Scientist: What does the starting design look like, and how does it sit? It is a 64-residue minibinder against a Cu-Zn superoxide dismutase from the PVC group of bacteria.

The target sequence is: MLKLQNKYLSFITIAFLSAQLAFTAESAVAEAKNVKSAKSVLHATKGNNVSGTVTFTAVEGGVHIVADLEGLTPGDHGFHIHEFGDCSAADGSSAGGHYNPTKKKHGGPDSPERHVGDFGNITADAEGKAHYDRVDHVIELNGVYSIVGHSVVIHAKADDLVSQPTGDSGARVACGVIEAE

The starting binder is: MLTPKEIARLQRHVAQALARYLIFAAEVAEKGLPMDDEVEAKLDYAAGEVERNFENLERRLREQ

Structure prediction before any mutation:
């Protein structure tokens, strides 16, 4: 039998017995089991002008990631999923650290040792536009490790793909919550 | 400085975390999955997500 790690889970279980939990529970169950696509609309952090979208689509053998961004400085920018779906802090700090439910080291997206959220870099051209298109074999849209409800963060500097825990990617220039479609 | 929409999103994230925990726990029981390291790690993670999201919601509401 699973042993819960602390007493706050007991309070949440009791709260689900209220008359208001039925609507929330049905919606949460549907979003936990049947997601075929998700989207993150990126908004700039304070002092930046980055915007765009990232889409995630279930395909055979993985999740197809497509991102289109503008307002980036030319070159490589770290591109990751962060643990909280909370982009409300002006500097993006509310998103927390990298999404790492499997407790692995930071790495590149093709490394067997990577955070679940490690997508490497998105590259901006001279006009500040960036396009990313990749099928990822680690992320999931359903189940315990689902990316839905977490956040996408774009960083000021390149991810060096080896430095722990963040690839030395620097400040956060855009953030967007990942929501099921 | 949270908007009502941002508060509702944080509340939804608590519910999503709890649903993922309960759905997986039910699958473990119904299918008789062995309580090996992988199943335990998933259950521990899912339970921790409920806690982290609830703590985040509480903290952000206090900062109002």
């Amino acid at each position: 039998m699973l042993k819960l790690q602390n007493k706050y889970l007991s309070f949440i279980t009791i709260a689900f017995l209220s008359a208001q939990l039925a609507f929330t529970a049905e919606s949460a169950v549907a979003e936990a089991k049947n997601v075929k696509s998700a989207k993150s609309v990126l908004h700039a952090t304070k002092g930046n002008n980055v915007s765009g979208t990232v889409t995630f689509t279930a395909v055979e053998g993985g999740v197809h990631i497509v991102a289109d961004l503008e307002g980036l400085t030319p070159g490589d920018h770290g591109f990751h999923i962060h643990e909280f779906g909370d982009c409300s802090a002006a500097d993006g700090s509310s998103a927390g650290g990298h999404y790492n439910p499997t407790k692995k080291k930071h790495g590149g997206p093709d490394s067997p040792e990577r955070h679940v959220g490690d997508f490497g870099n998105i590259t901006a051209d001279a006009e500040g536009k960036a396009h990313y298109d990749r099928v990822d074999h680690v992320i999931e849209l359903n189940g315990v490790y689902s990316i839905v409800g977490h956040s996408v963060v774009i960083h000021a500097k390149a991810d060096d793909l080896v430095s722990q825990p963040t690839g030395d990617s620097g400040a956060r220039v855009a953030c967007g919550v990942i929501e099921a479609e | 400085m949270l908007t009502p929409k941002e508060i509702a999103r944080l509340q939804r994230h608590v519910a999503q975390a709890l649903a993922r925990y309960l759905i997986f726990a039910a699958e473990v029981a119904e299918k008789g999955l062995p309580m090996d390291d992988e199943v335990e790690a998933k259950l521990d993670y899912a339970a921790g997500e409920v806690e982290r999201n609830f703590e985040n919601l509480e903290r952000r509401l206090r900062e109002q």

Colleague: All the structures and outcomes here are predictions, with no affinity measurements behind them. The binder lays two helices against a surface made largely of loops. On its first helix, E6, L10 and H13 rest against target S88, D86 and G85, while R9 forms a salt bridge with target E179. Further along, binder R20 hydrogen-bonds to target S146 and the backbone of V148.

Binder F24, together with K42, Y45 and A46 from the second helix, covers the target loop carrying V144 and Y145. Near the end of that helix, binder R60 reaches target D86 and S88.

Scientist: Taking that as the running best, what does the substitution L43M do?

Colleague: It is expected to leave affinity about the same. Neither leucine nor methionine at this second-helix position keeps a steady contact with the target, so one hydrophobic side chain simply replaces another. The start remains the running best.

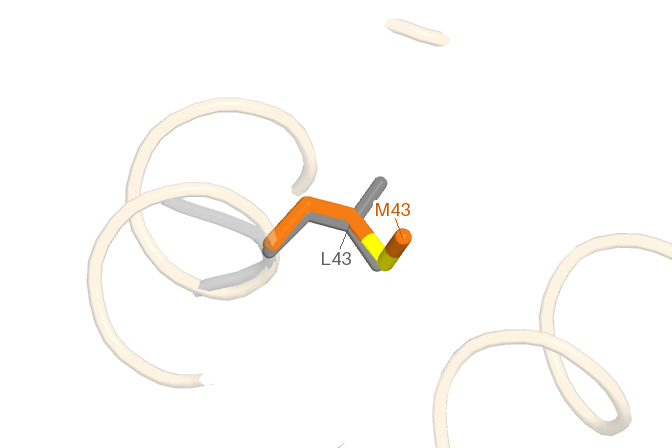
Binder substitution L43M, with the old binder laid onto the new pose, the old side chain gray and the new one orange; target residues, blue in other close-ups, are too distant to draw. Only one of the repeated predictions is pictured each time, with dashes for its possible hydrogen bonds; the description keeps to bonds found in a majority of the models.

Scientist: What about R12V together with L43I?

Colleague: Little change in affinity is expected, and neither is kept. Binder R12, on the first helix, only grazes target S27, and neither new side chain holds on to the target. The pose shifts, bringing binder H13 into a hydrogen bond with the backbone of target G85, binder Y21 against target F11, and binder D44 into a salt bridge with target K7. Extra contacts need not add up to a better design.

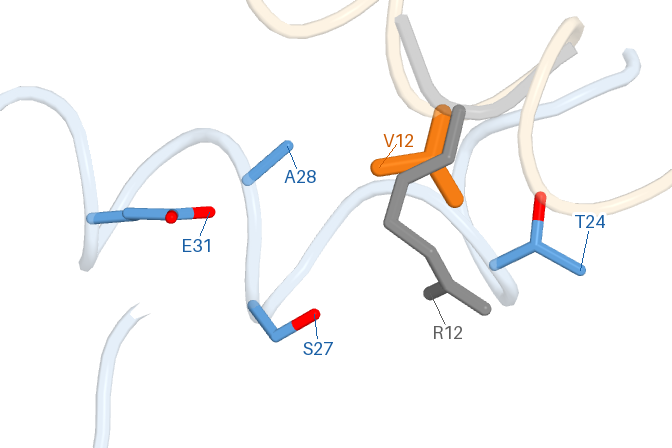
Binder substitution R12V, with target T24, S27, A28 and E31.

Scientist: How does Y45K fare?

Colleague: It is expected to reduce affinity sharply. The binder's tyrosine lies against target P101, V144 and Y145, whereas the lysine variant cannot be placed on the target with confidence. A flexible, charged chain is plausibly a poor replacement for a ring on this fairly hydrophobic patch, though there are no reliable new contacts to examine. The substitution is dropped.

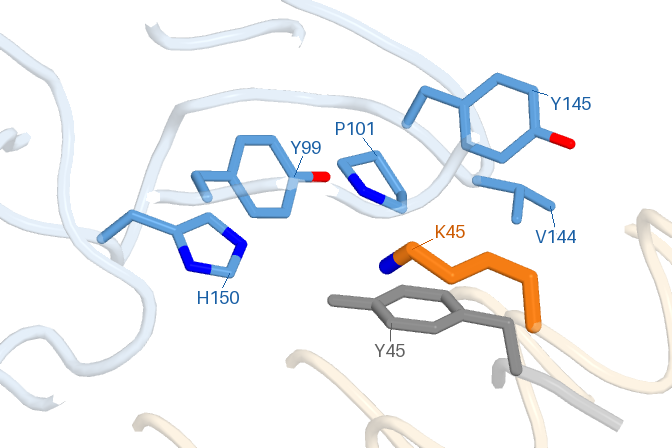
Binder substitution Y45K, with target Y99, P101, V144, Y145 and H150.

Scientist: And Y21F?

Colleague: Predicted affinity holds roughly level. This removes a hydroxyl from the binder's first helix, and although the pose shifts, neither ring engages the target steadily. The running best keeps its tyrosine.

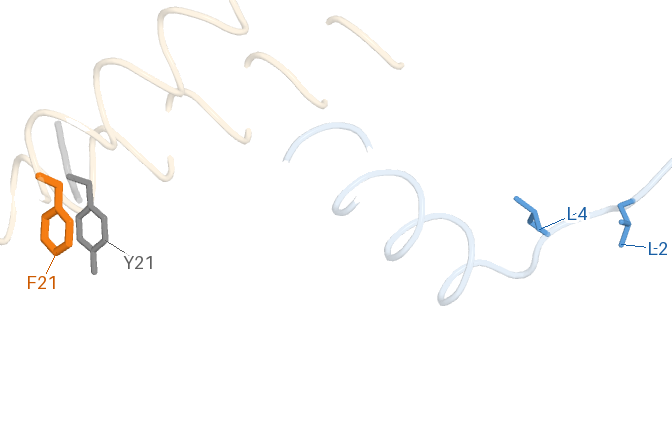
Binder substitution Y21F, with target L2 and L4.

Scientist: What happens with L43H?

Colleague: No appreciable effect on affinity is expected. Histidine is more polar than leucine, but it too finds no lasting partner on the target. In this pose the position seems tolerant, and leucine stays.

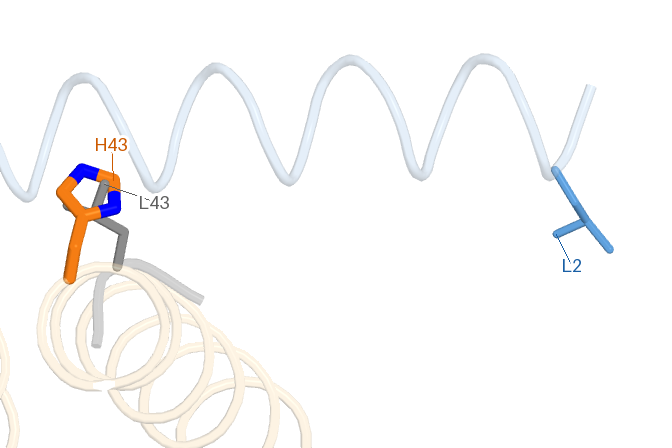
Binder substitution L43H, with target L2.

Scientist: The next step combines K42I and E51S. How does it compare?

Colleague: The pair is expected to reduce affinity, so it is set aside. Both sit on the binder's second helix. K42 lies against target Y145, while isoleucine meets target V144 instead, as binder R20 now also does. Position 51 has no steady target contact before or after. Losing the Y145 contact may matter, or serine may weaken the helix, but this step cannot separate the two.

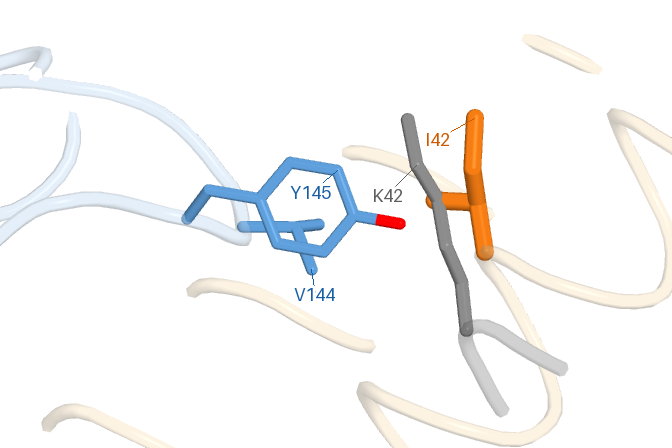
Binder substitution K42I, with target V144 and Y145.

Scientist: What does F54Y do?

Colleague: Affinity is expected to stay much as it is. Phenylalanine at this second-helix position has no stable contact with the target, and adding a hydroxyl creates none. The start is still the running best.

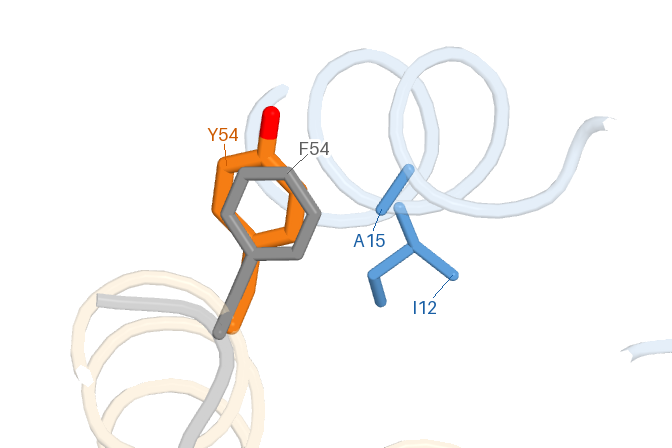
Binder substitution F54Y, with target I12 and A15.

Scientist: And A29E with F54R?

Colleague: Together they are expected to enhance affinity greatly, and both enter the running best. Neither original residue engages the target steadily. Now binder R54 hydrogen-bonds to target T13 and lies against T13 and F16, while binder E29, on the first helix, just brushes target M1. The pose also shifts, so that binder L18 meets target L17 and binder Y21 hydrogen-bonds to the backbone of target L4 and Q5.

Arginine offers a polar tip for threonine and a long, partly flat surface for an aromatic neighbour, which may suit this helical stretch of the target. Still, neither substitution appears alone, so the credit belongs to the pair.

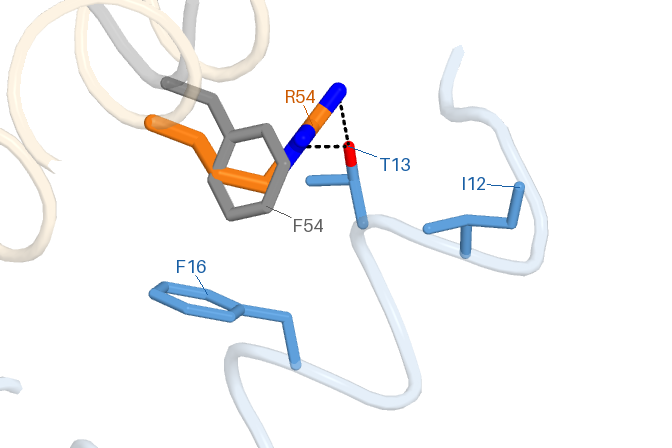
Binder substitution F54R, with target I12, T13 and F16.

Scientist: On that background, what comes of R9F?

Colleague: It is expected to reduce affinity substantially. Phenylalanine still rests on target V177, but it cannot make arginine's salt bridge to E179 on the same target strand. Its first-helix neighbours E6, L10 and H13 also lose their packing against target S88, D86 and G85. That suggests the charge pair helps seat this end of the helix. R9 stays.

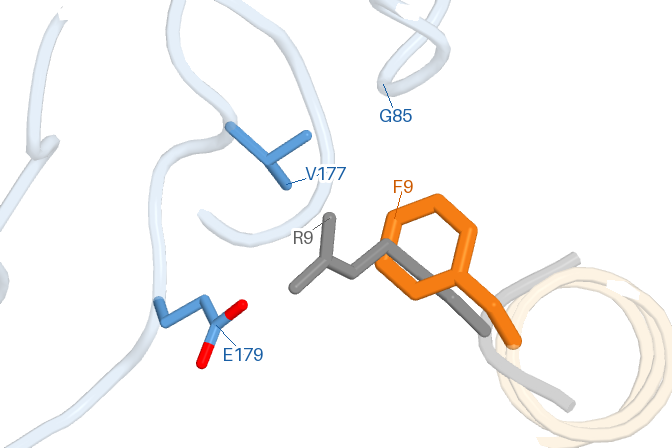
Binder substitution R9F, with target G85, V177 and E179.

Scientist: How about Y45H?

Colleague: This one is expected to enhance affinity, and it joins the running best. Histidine keeps the packing against target P101 and Y145, adds Y99, and hydrogen-bonds to the backbone of V144, where tyrosine only leans on that residue. A compact ring with polar nitrogens may satisfy both the surface and the backbone, a combination lysine lacks.

Nearby, binder K42 gains contact with target V144. Elsewhere, binder Y21 trades its hydrogen bond to target L4 for packing, and binder Y21 and L22 stop packing against target Q5.

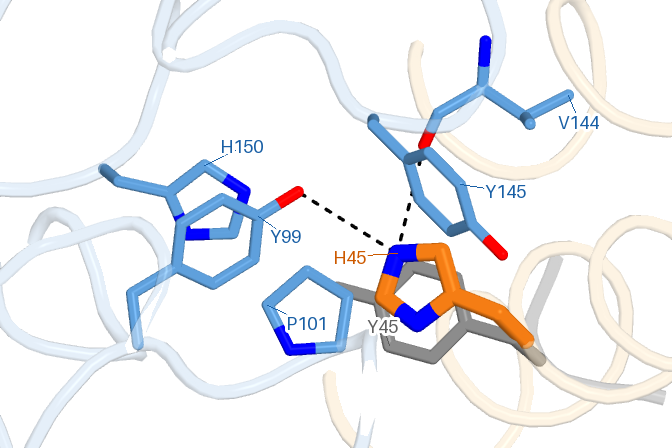
Binder substitution Y45H, with target Y99, P101, V144, Y145 and H150.

Scientist: And H45G at the same position?

Colleague: Glycine is expected to reduce affinity. It makes only a glancing contact with target P101, giving up the ring's packing and the hydrogen bond, and it may also loosen the helix. Binder E6 leaves target S88 as well. New contacts from binder H13, R20 and A25 to target G85, G143 and L4 apparently do not compensate, so H45 is retained.

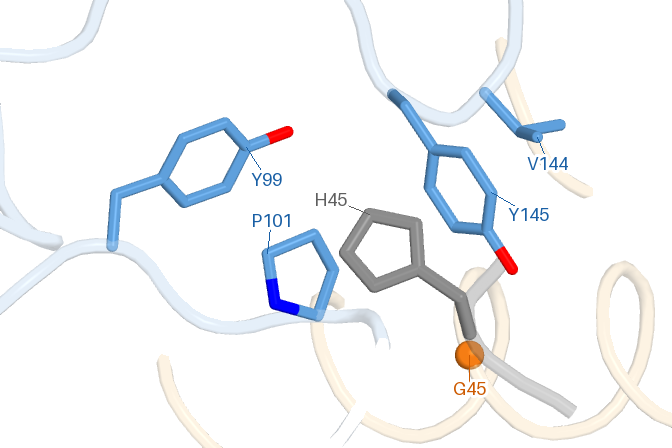
Binder substitution H45G, with target Y99, P101, V144 and Y145.

Scientist: What does the charge reversal K42E do?

Colleague: It is expected to make little difference to affinity. Glutamate lies against target V144 and Y145 just as lysine does, which suggests that the side chain's carbon stem matters more here than the sign of its charge. Binder Y21 and E29 gain hydrogen bonds to the backbone of target L4 and M1, without evident benefit. The running best keeps K42.

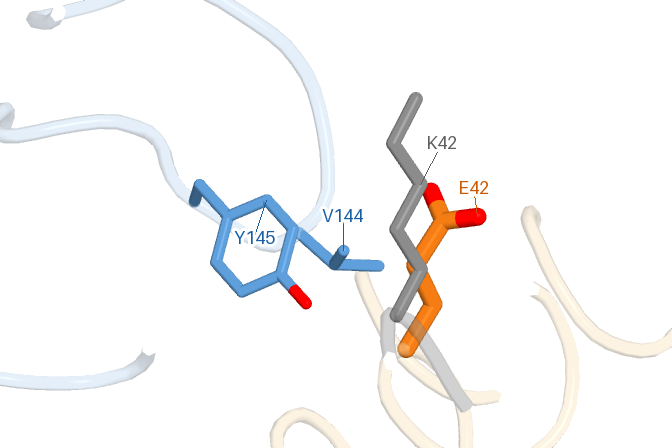
Binder substitution K42E, with target V144 and Y145.

Scientist: What about A41Y with L43Y?

Colleague: That combination is expected to reduce affinity, and it is not carried forward. Beforehand, binder A41 only skims target Y145, and L43 has no steady partner. Afterwards, binder Y41 hydrogen-bonds to the backbone of target P101, and binder Y43 meets target Y8. Binder H45 loses target Y99 but gains packing against V144. These contacts do not readily explain the decline, and neither tyrosine can be singled out.

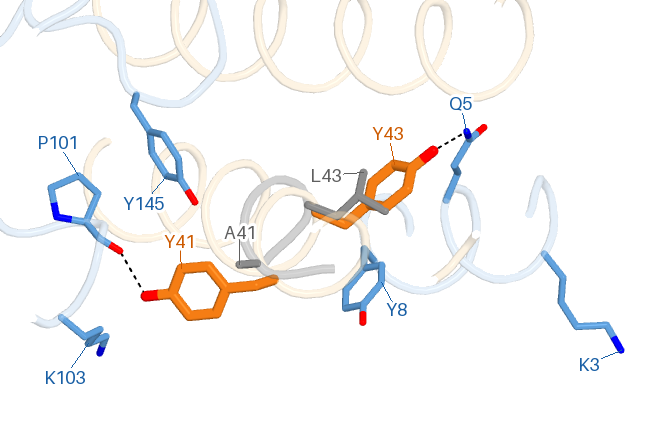
Binder substitutions A41Y and L43Y, with target residues including Y8, P101, K103 and Y145.

Scientist: How does R60A compare?

Colleague: It is expected to reduce affinity by a wide margin. Arginine forms a salt bridge with target D86 and a hydrogen bond with S88, and alanine can supply neither. The pose shifts, and binder E6, R9 and L10 lose their packing against target S88, V177 and D86, although binder H13 finds a hydrogen bond to target E179. R60 appears to anchor this end of the binder, and it stays.

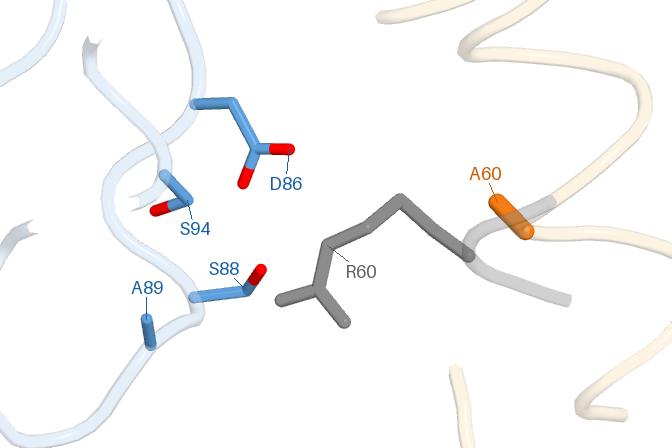
Binder substitution R60A, with target D86, S88, A89 and S94.

Scientist: And N56H?

Colleague: Histidine here is expected to enhance affinity, giving a new running best. Binder N56 sits a helical turn from R60 and touches target F84. Histidine preserves that contact while also resting against target D86 and hydrogen-bonding to it. Its ring plausibly suits a site where an aromatic and an acidic residue lie close together. The gain comes even though binder H45 loses contact with target Y99.

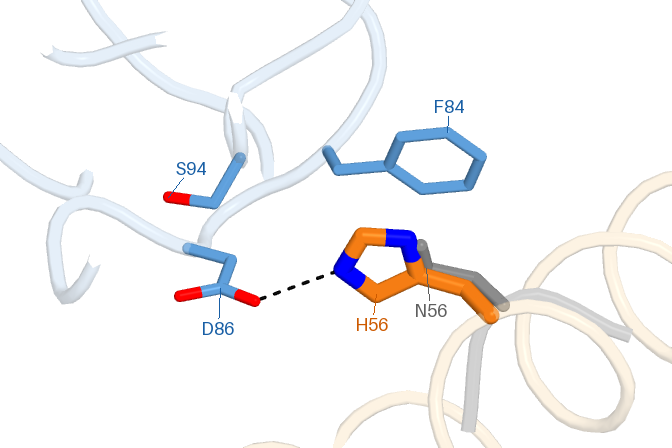
Binder substitution N56H, with target F84, D86 and S94.

Scientist: What follows from L18I?

Colleague: Expected affinity is essentially unchanged. On the binder's first helix, leucine lies against target L17 and T24, while isoleucine, in a shifted pose, only grazes target I12. The contacts do not explain why that lost packing costs so little. L18 remains.

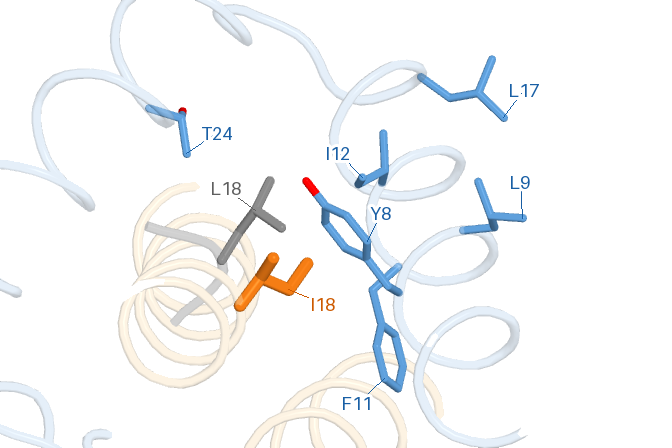
Binder substitution L18I, with target residues including I12, L17 and T24.

Scientist: How about E49D?

Colleague: It is expected to be roughly neutral for affinity. Binder E49, on the second helix, hydrogen-bonds to target H150. The shorter aspartate loses that bond and sits near the like charge of target E83. However, binder R52 gains a salt bridge with that same glutamate, which may offset the cost. The running best keeps E49.

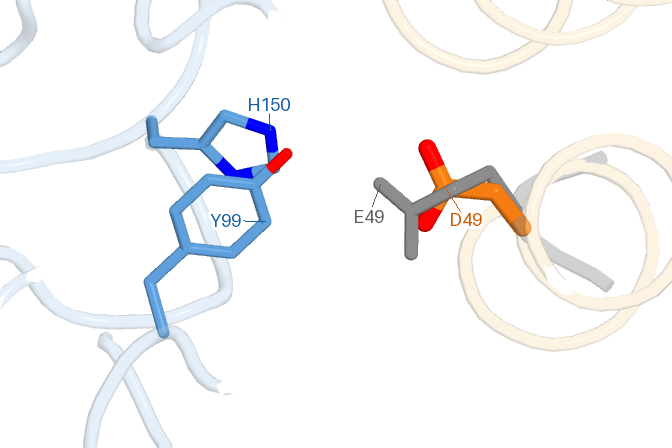
Binder substitution E49D, with target Y99 and H150.

Scientist: And E51H?

Colleague: No clear change in affinity is expected, so it is not adopted. In the running best, binder E51 hydrogen-bonds to target S10 and T13. Histidine gives up those bonds and rests against target F11, while binder E49 loses its bond to target H150. The new packing may compensate, or those hydrogen bonds may be worth little in competition with water.

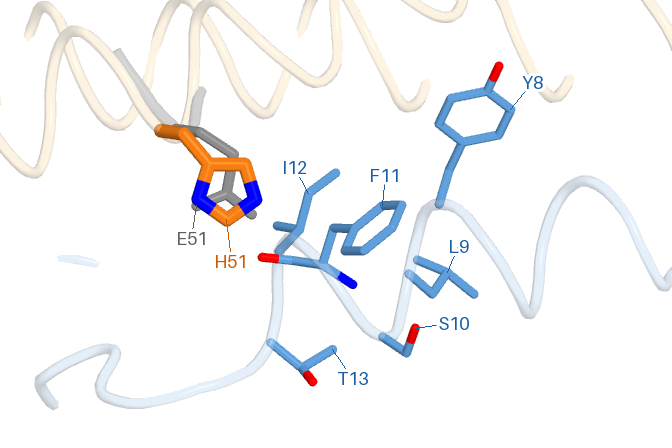
Binder substitution E51H, with target residues including S10, F11 and T13.

Scientist: Which design ranks highest overall?

Colleague: The one carrying A29E, Y45H, F54R and N56H. Together, these are expected to enhance affinity greatly over the start, and the interface is predicted with confidence.

Its sequence is: MLTPKEIARLQRHVAQALARYLIFAAEVEEKGLPMDDEVEAKLDHAAGEVERNREHLERRLREQ

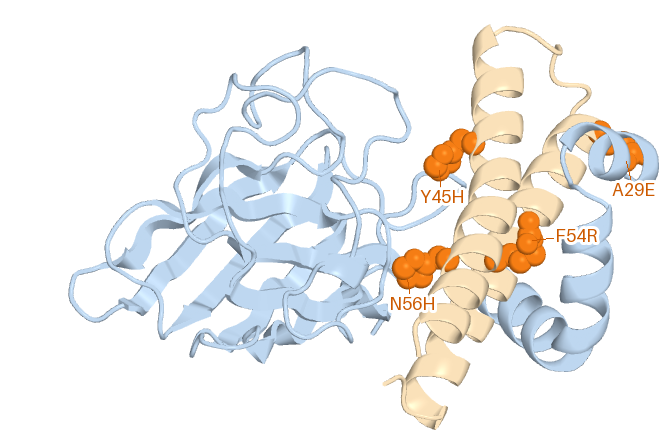
The whole final complex, with the target pale blue, the binder pale orange and the side chains that differ from the start as orange spheres.

Scientist: So what does this target want from a binder?

Colleague: The predictions favor arginines at binder positions 9 and 60, paired with target E179 and D86. They also favor compact rings that can both pack and hydrogen-bond: histidine at 45 against target P101, V144 and Y145, and histidine at 56 against target F84 and D86. Along the target's N-terminal stretch, they favor binder R54 beside target T13 and F16, accompanied by binder E29, though their separate contributions are unknown.

They argue against removing the arginine at 9 or 60, replacing the ring at 45 with lysine or glycine, and the pairs K42I with E51S and A41Y with L43Y. Single substitutions at binder positions 18, 21, 42, 43, 49 and 51 are tolerated without gain. Overall, the predictions favor keeping both arginine salt bridges while matching the target's mixed surfaces with side chains that offer packing and polar contact together.